Nanobody design against a Bacillus LXG domain-containing protein

The target is an LXG domain-containing protein from Bacillus, possibly a single domain of it.

Target sequence: MNAKLSEYGKYLQNMGSILIKLSDEIVFLSNSSGEDTHQKLVAYTKNFDENLKGLKTTKPPNIILEEHSILIHGLNEMSNAFQHMINSIDYTENNFNVDEYNVSLSIINKNKNSLLNTVEQILNKIIHSLF

Starting nanobody: QVQLVESGGGLVQPGGSLRLSCVASGFTFSDDYMNWFRQAPGKEREFVAGVGYSESSTYYADSVKGRFTVSRDDAKNTVYLQMNSLKPEDTGVYYCKRNKKYSAPGLWGQGTQVTVSS

Structure prediction before any mutation:
Amino acid sequence: MNAKLSEYGKYLQNMGSILIKLSDEIVFLSNSSGEDTHQKLVAYTKNFDENLKGLKTTKPPNIILEEHSILIHGLNEMSNAFQHMINSIDYTENNFNVDEYNVSLSIINKNKNSLLNTVEQILNKIIHSLF
Amino acid sequence: QVQLVESGGGLVQPGGSLRLSCVASGFTFSDDYMNWFRQAPGKEREFVAGVGYSESSTYYADSVKGRFTVSRDDAKNTVYLQMNSLKPEDTGVYYCKRNKKYSAPGLWGQGTQVTVSS
């Protein structure tokens, strides 16, 4: 219908998919601290941040302005946590900071389900408003 | 020349406060993640606190939550660590570390000594 609404919905659906895959990606990371693990984490984080940027720069429908603000805050916290996880892996020195890794995991685990619920709430409001 | 310089360390009694500064030169903060680490003699360097770029997101080790506050002032190219209710176990050399977004290698400062003793 509206090109801006379709664009927002695309980023939102992509973000939902990224968040659903998070547990699988984190399990892979917990088994290694080498360059391959770092590269996978960076690739995941870049994809997350690209969709976060899309959500930030695309005007949300007026009916979800509050939910959008909550979503953006939570996603920014997740992005920061992913970067702290990247920082914990220094494969060039063959070093791993377990404290920084565990703090980032705590933030990720605390926020994942709340964010998925917020994405669902926004989608439901948008769909309901079309009918 | 790109570097980080920490300052504000010193000798303080238990329960006291110190404010550490980390000034960046040779680059301007942008997508940088700024972290504080500390190292006691004979121990490994441990994470203390961190602050993300533009969103002012902060991150703390459990041992310092509620006592320490990290902040950044991008206009001054400076990161701060406010340390309250200091304990002898907080003694160590405090290091500032910068990681560029999506980068594994970090840039380390030279450190500033904090000694908490009565």

The site spans helical stretches around target residues 38–49, 77–87 and 99–107, plus the loop between the last two. Numbering is sequential along each chain, not by an antibody scheme. All structures and effects on binding here come from computation, not experiment. Each candidate modifies the baseline, the best design so far.

The first candidate is Asn99→Thr in binder CDR3, where asparagine rests against target Asn87. The change is predicted to disfavor binding. The model cannot place the variant reliably; threonine may be too short to meet Asn87.

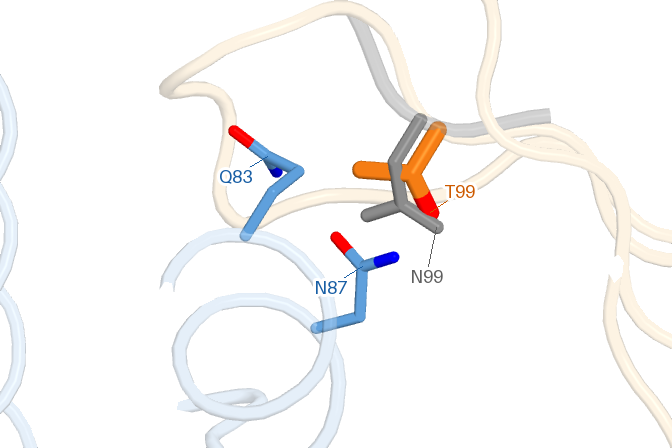
Asn99→Thr near target Gln83 and Asn87, with the old side chain gray, the new one orange and target residues blue. Only one of the repeated predictions is pictured each time, with dashes for its possible hydrogen bonds; only those that persist from model to model count as bonds in the text.

Binder Tyr59 in CDR2 lies against target His84, Val103, Ser104 and Ile107. Swap in Tyr59→Trp and predicted binding ends up about level with the baseline. Tryptophan keeps most of those neighbors and hydrogen-bonds to His84, suggesting room for a larger ring but little benefit. Tyrosine stays.

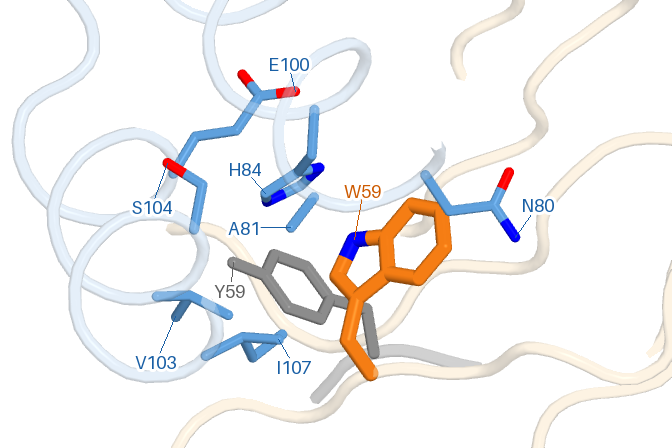
Tyr59→Trp among target Asn80, His84, Val103 and Ile107.

Binder Tyr53 in CDR2 has no consistent target contact. The Tyr53→Leu change helps predicted binding and enters the baseline. Leucine only grazes target Asn80, while binder Phe47 gains contact with target His84. The contacts do not clearly explain the gain.

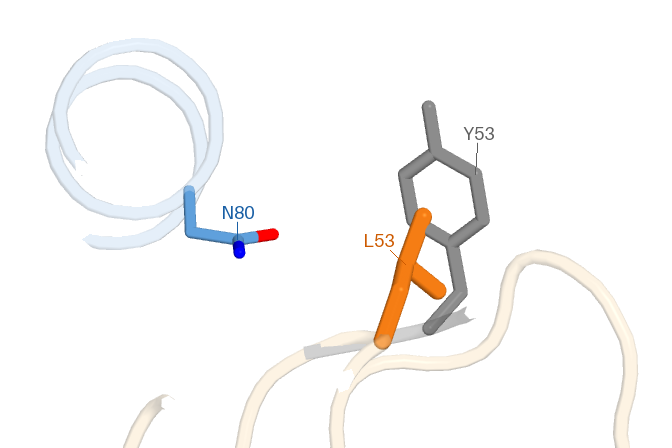
Tyr53→Leu near target Asn80.

With Asn99→Ile, again replacing the partner of target Asn87, the binder is predicted to bind far less readily. Its placement is uncertain. Like threonine, isoleucine branches near the backbone and lacks an amide, which may suit this polar spot poorly.

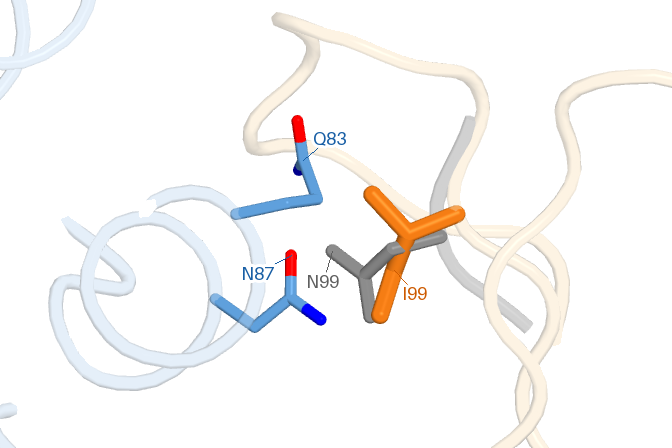
Asn99→Ile near target Gln83 and Asn87.

Next, Asn99→His comes with Ser103→Ile, replacing the Asn87 partner and a CDR3 serine that brushes target His38, Gln83, Ile86 and Asn87. Predicted binding suffers greatly. No dependable arrangement emerges; the added bulk may crowd the loop, but neither change can be singled out.

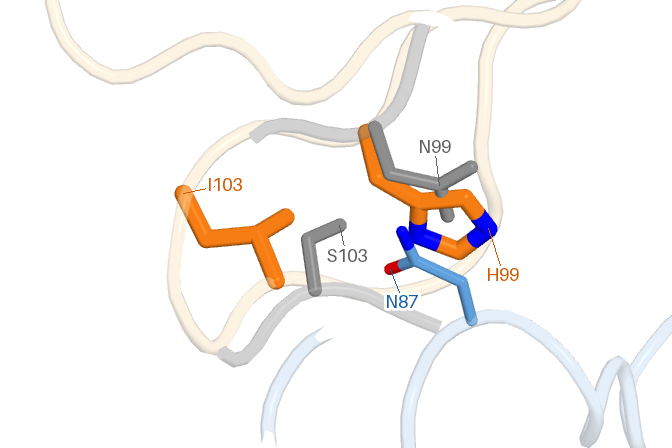
Asn99→His and Ser103→Ile near target Asn87.

Binder Tyr33 in CDR1 sits against target Asn80 and Gln83. Tyr33→Ala strongly disfavors binding in the model. Alanine loses both contacts and only skims target Asn87, so the ring probably fills space that a methyl group cannot.

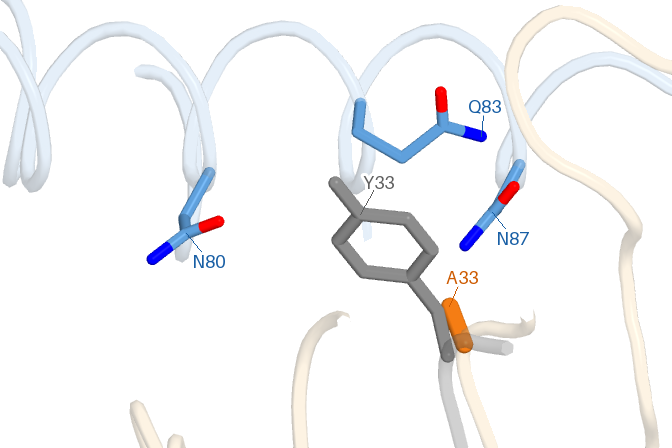
Tyr33→Ala near target Asn80, Gln83 and Asn87.

Binder Ala104 in CDR3 touches target His38 and Tyr91. Swap in Ala104→Pro and predicted binding is essentially unchanged. Proline keeps both and adds target Thr92, while binder Phe47 loses target Asp99, perhaps an even trade. Alanine stays.

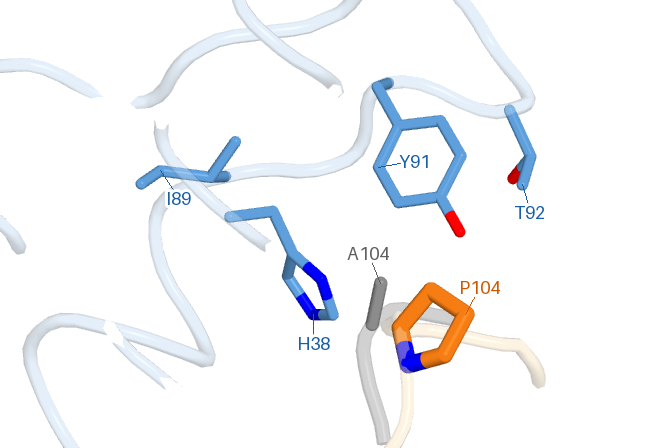
Ala104→Pro beside target His38, Ile89, Tyr91 and Thr92.

Lys101→Leu and Ser103→Arg together replace a CDR3 lysine salt-bridged to target Asp49 and the lightly engaged serine. The pair badly hurts predicted binding. The complex is not modelled with confidence. Either the lost charge pair or arginine's bulk could be responsible.

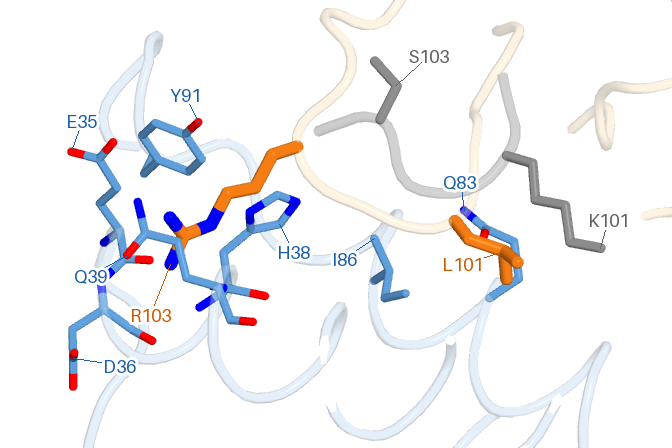
Lys101→Leu and Ser103→Arg overlaid on the baseline pose, near target His38, Gln39, Gln83 and Ile86.

Binder Asn35 in CDR1 lightly meets target His84, Asn87 and Glu100. With Asn35→Leu, the binder is expected to bind less readily. Leucine settles against Asn87, but binder Lys97 loses its hydrogen bond to that residue's backbone and binder Phe47 loses target Val103. A hydrophobic group here may unsettle its neighbors.

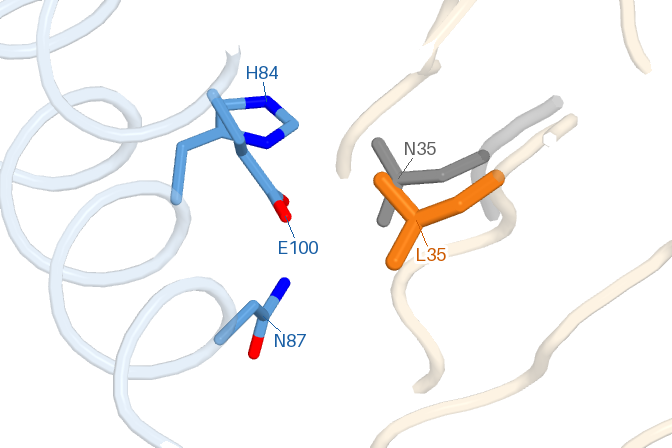
Asn35→Leu near target His84, Asn87 and Glu100.

Ser57→Tyr replaces a CDR2 serine that hydrogen-bonds to target Glu77 and Asn80. Predicted binding is about the same. The ring lies along target Asn76, Glu77 and Asn80, and its broader contact may just offset the serine's lost bonds. Serine stays.

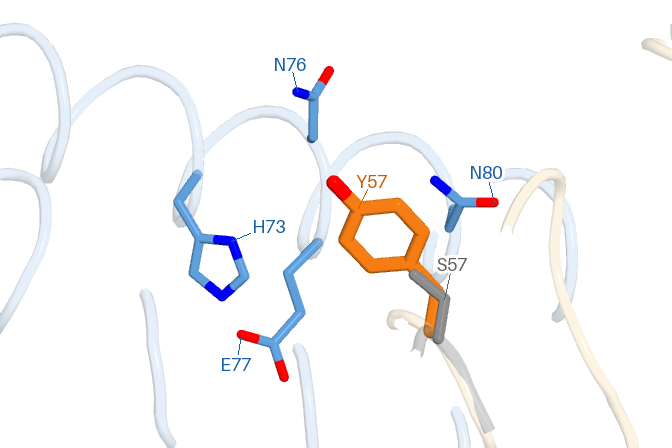
Ser57→Tyr beside target Asn76, Glu77 and Asn80.

Binder Tyr102 in CDR3 lies against target Val42, Thr45 and Lys46, hydrogen-bonds to Asp49, and makes a backbone hydrogen bond with Gln83. Tyr102→Gln is predicted to disfavor binding heavily. The variant has no reliable placement. Glutamine can hydrogen-bond, but probably cannot replace the ring's broad contact with the helix.

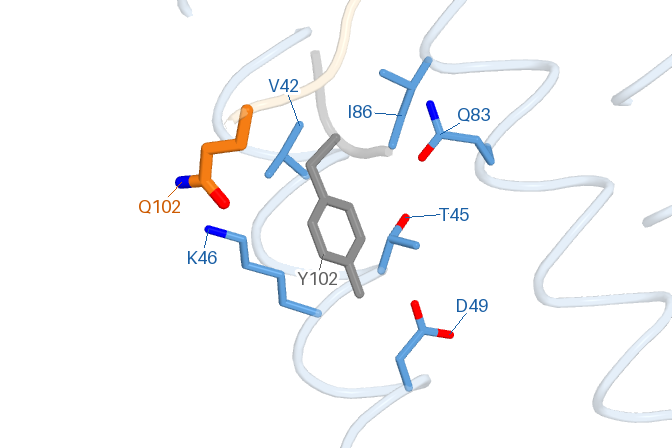
Tyr102→Gln overlaid on the baseline pose, near target Val42, Thr45, Lys46 and Asp49.

Swap in Tyr33→Leu, at the binder position facing target Asn80 and Gln83, and the result is a weaker predicted binder. Leucine holds Gln83 but loses Asn80. The loss is smaller than with alanine, consistent with a need for reach.

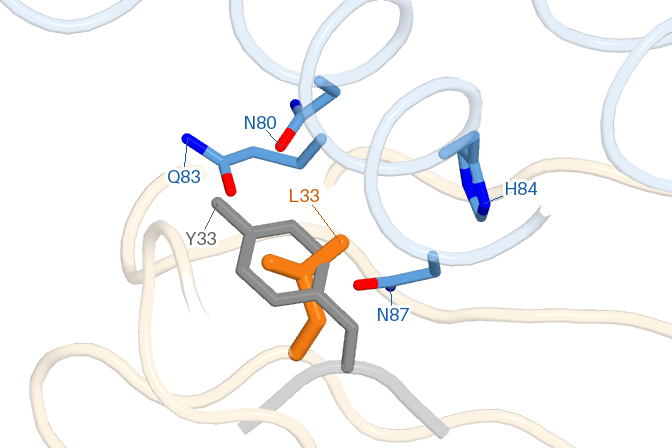
Tyr33→Leu near target Asn80, Gln83, His84 and Asn87.

Lys97→Gln and Tyr102→Phe alter the CDR3 residues that hydrogen-bond to the backbone of target Asn87 and to target Asp49, respectively. The combination sharply hurts predicted binding. The binder's position becomes uncertain. Losing the lysine's charge or the tyrosine's hydroxyl could each matter, and this candidate cannot separate them.

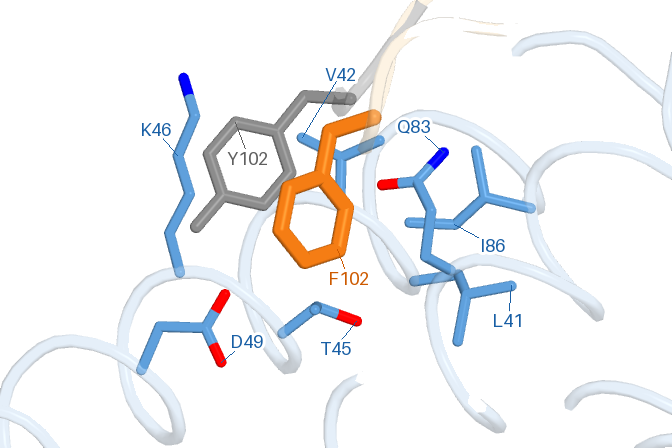
Tyr102→Phe overlaid on the baseline pose, near target Val42, Thr45, Lys46 and Asp49.

Late in binder CDR3, Pro105 grazes target Asp90 and Thr92, and Gly106 has no lasting contact. With Pro105→Arg and Gly106→Pro, the binder is predicted to bind more readily, and both join the baseline. Arginine lies against target Tyr91 and Thr92, and proline against Asp90. Binder Arg45 gains a salt bridge to target Glu93, and binder Ala104 reaches target Ile89. Together the changes may shape CDR3 to follow the target's loop.

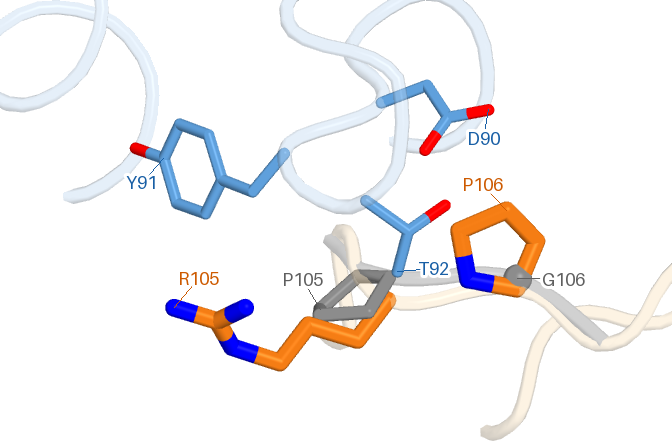
Pro105→Arg and Gly106→Pro beside target Asp90, Tyr91 and Thr92.

Tyr59→Trp returns alongside Lys100→Thr in CDR3. Binder Tyr59 now also hydrogen-bonds to the backbone of target Asn80 and Ala81, while binder Lys100 brushes target Gln83. Predicted binding suffers severely. Tryptophan loses those bonds, and threonine still only brushes Gln83. Tryptophan was neutral on an earlier baseline, so the cause could be the threonine, the new context or both.

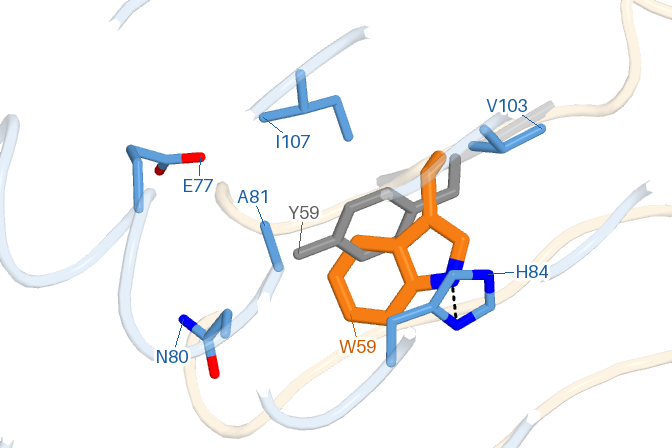
Tyr59→Trp among target Asn80, Ala81, His84, Val103 and Ile107.

Binder Ala104 now touches target His38, Ile89 and Tyr91, with a backbone-to-backbone hydrogen bond to Tyr91. Ala104→Phe favors predicted binding and is carried forward. Phenylalanine keeps all of this and adds target Val42 and Ile86, probably filling a hydrophobic hollow that neither alanine nor proline spans.

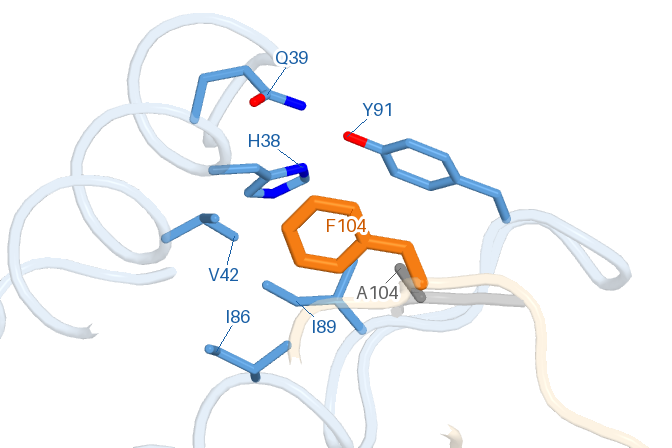
Ala104→Phe among target His38, Val42, Ile86, Ile89 and Tyr91.

Tyr59→Gln and Phe104→Tyr change the binder rings at the target's His84 patch and in that hollow. Swap them in and the binder ends up far weaker in the prediction. Glutamine hydrogen-bonds to target Ser104 but loses Asn80 and Ala81. Tyrosine keeps phenylalanine's neighbors but not the backbone bond to Tyr91, and the salt bridge from binder Arg45 to target Glu93 disappears. A missing ring or a poorly accommodated hydroxyl could each contribute.

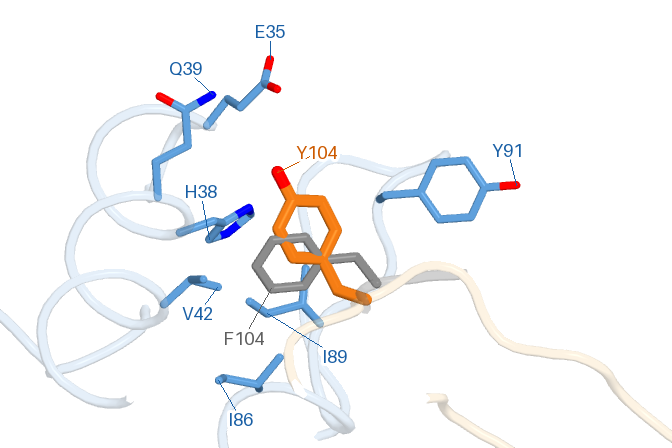
Phe104→Tyr among target His38, Val42, Ile86, Ile89 and Tyr91.

The best design carries Tyr53→Leu, Ala104→Phe, Pro105→Arg and Gly106→Pro. Its interface is confidently modelled, and it is predicted to bind far better than the start.

Final sequence: QVQLVESGGGLVQPGGSLRLSCVASGFTFSDDYMNWFRQAPGKEREFVAGVGLSESSTYYADSVKGRFTVSRDDAKNTVYLQMNSLKPEDTGVYYCKRNKKYSFRPLWGQGTQVTVSS

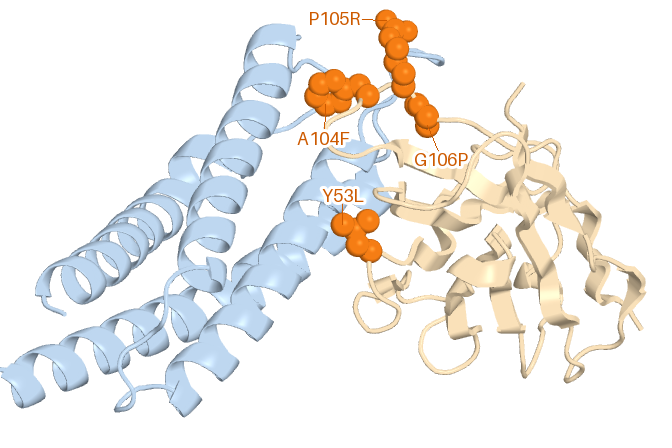
The final complex, with the target pale blue, the binder pale orange and the changed side chains as orange spheres.

Against this target, the predictions favor aromatic side chains at several binder positions: Tyr33 over target Asn80 and Gln83, Tyr102 along the helix from target Val42 to Asp49, and Phe104 among target Val42, Ile86, Ile89 and Tyr91. Binder Tyr59, supported by framework Phe47, covers the patch around target His84 and Val103. Near target Asn87 they favor polar residues, namely binder Asn35 and Asn99, with Lys97 bonding to the target backbone and pairing with target Glu100. Binder Arg105 and Pro106, favored as a pair, follow the target loop at Asp90 to Thr92, and Leu53 is preferred to tyrosine for unclear reasons.

The predictions argue against shrinking binder positions 33 or 102, putting leucine at 35, or placing threonine or isoleucine at 99. Larger rings at 57 and 59 bring no predicted gain. Replacing binder Lys97, Lys100 or Lys101, enlarging Ser103, and adding a hydroxyl to Phe104 all call for caution, though each fares poorly only in combination with another change and is untested alone.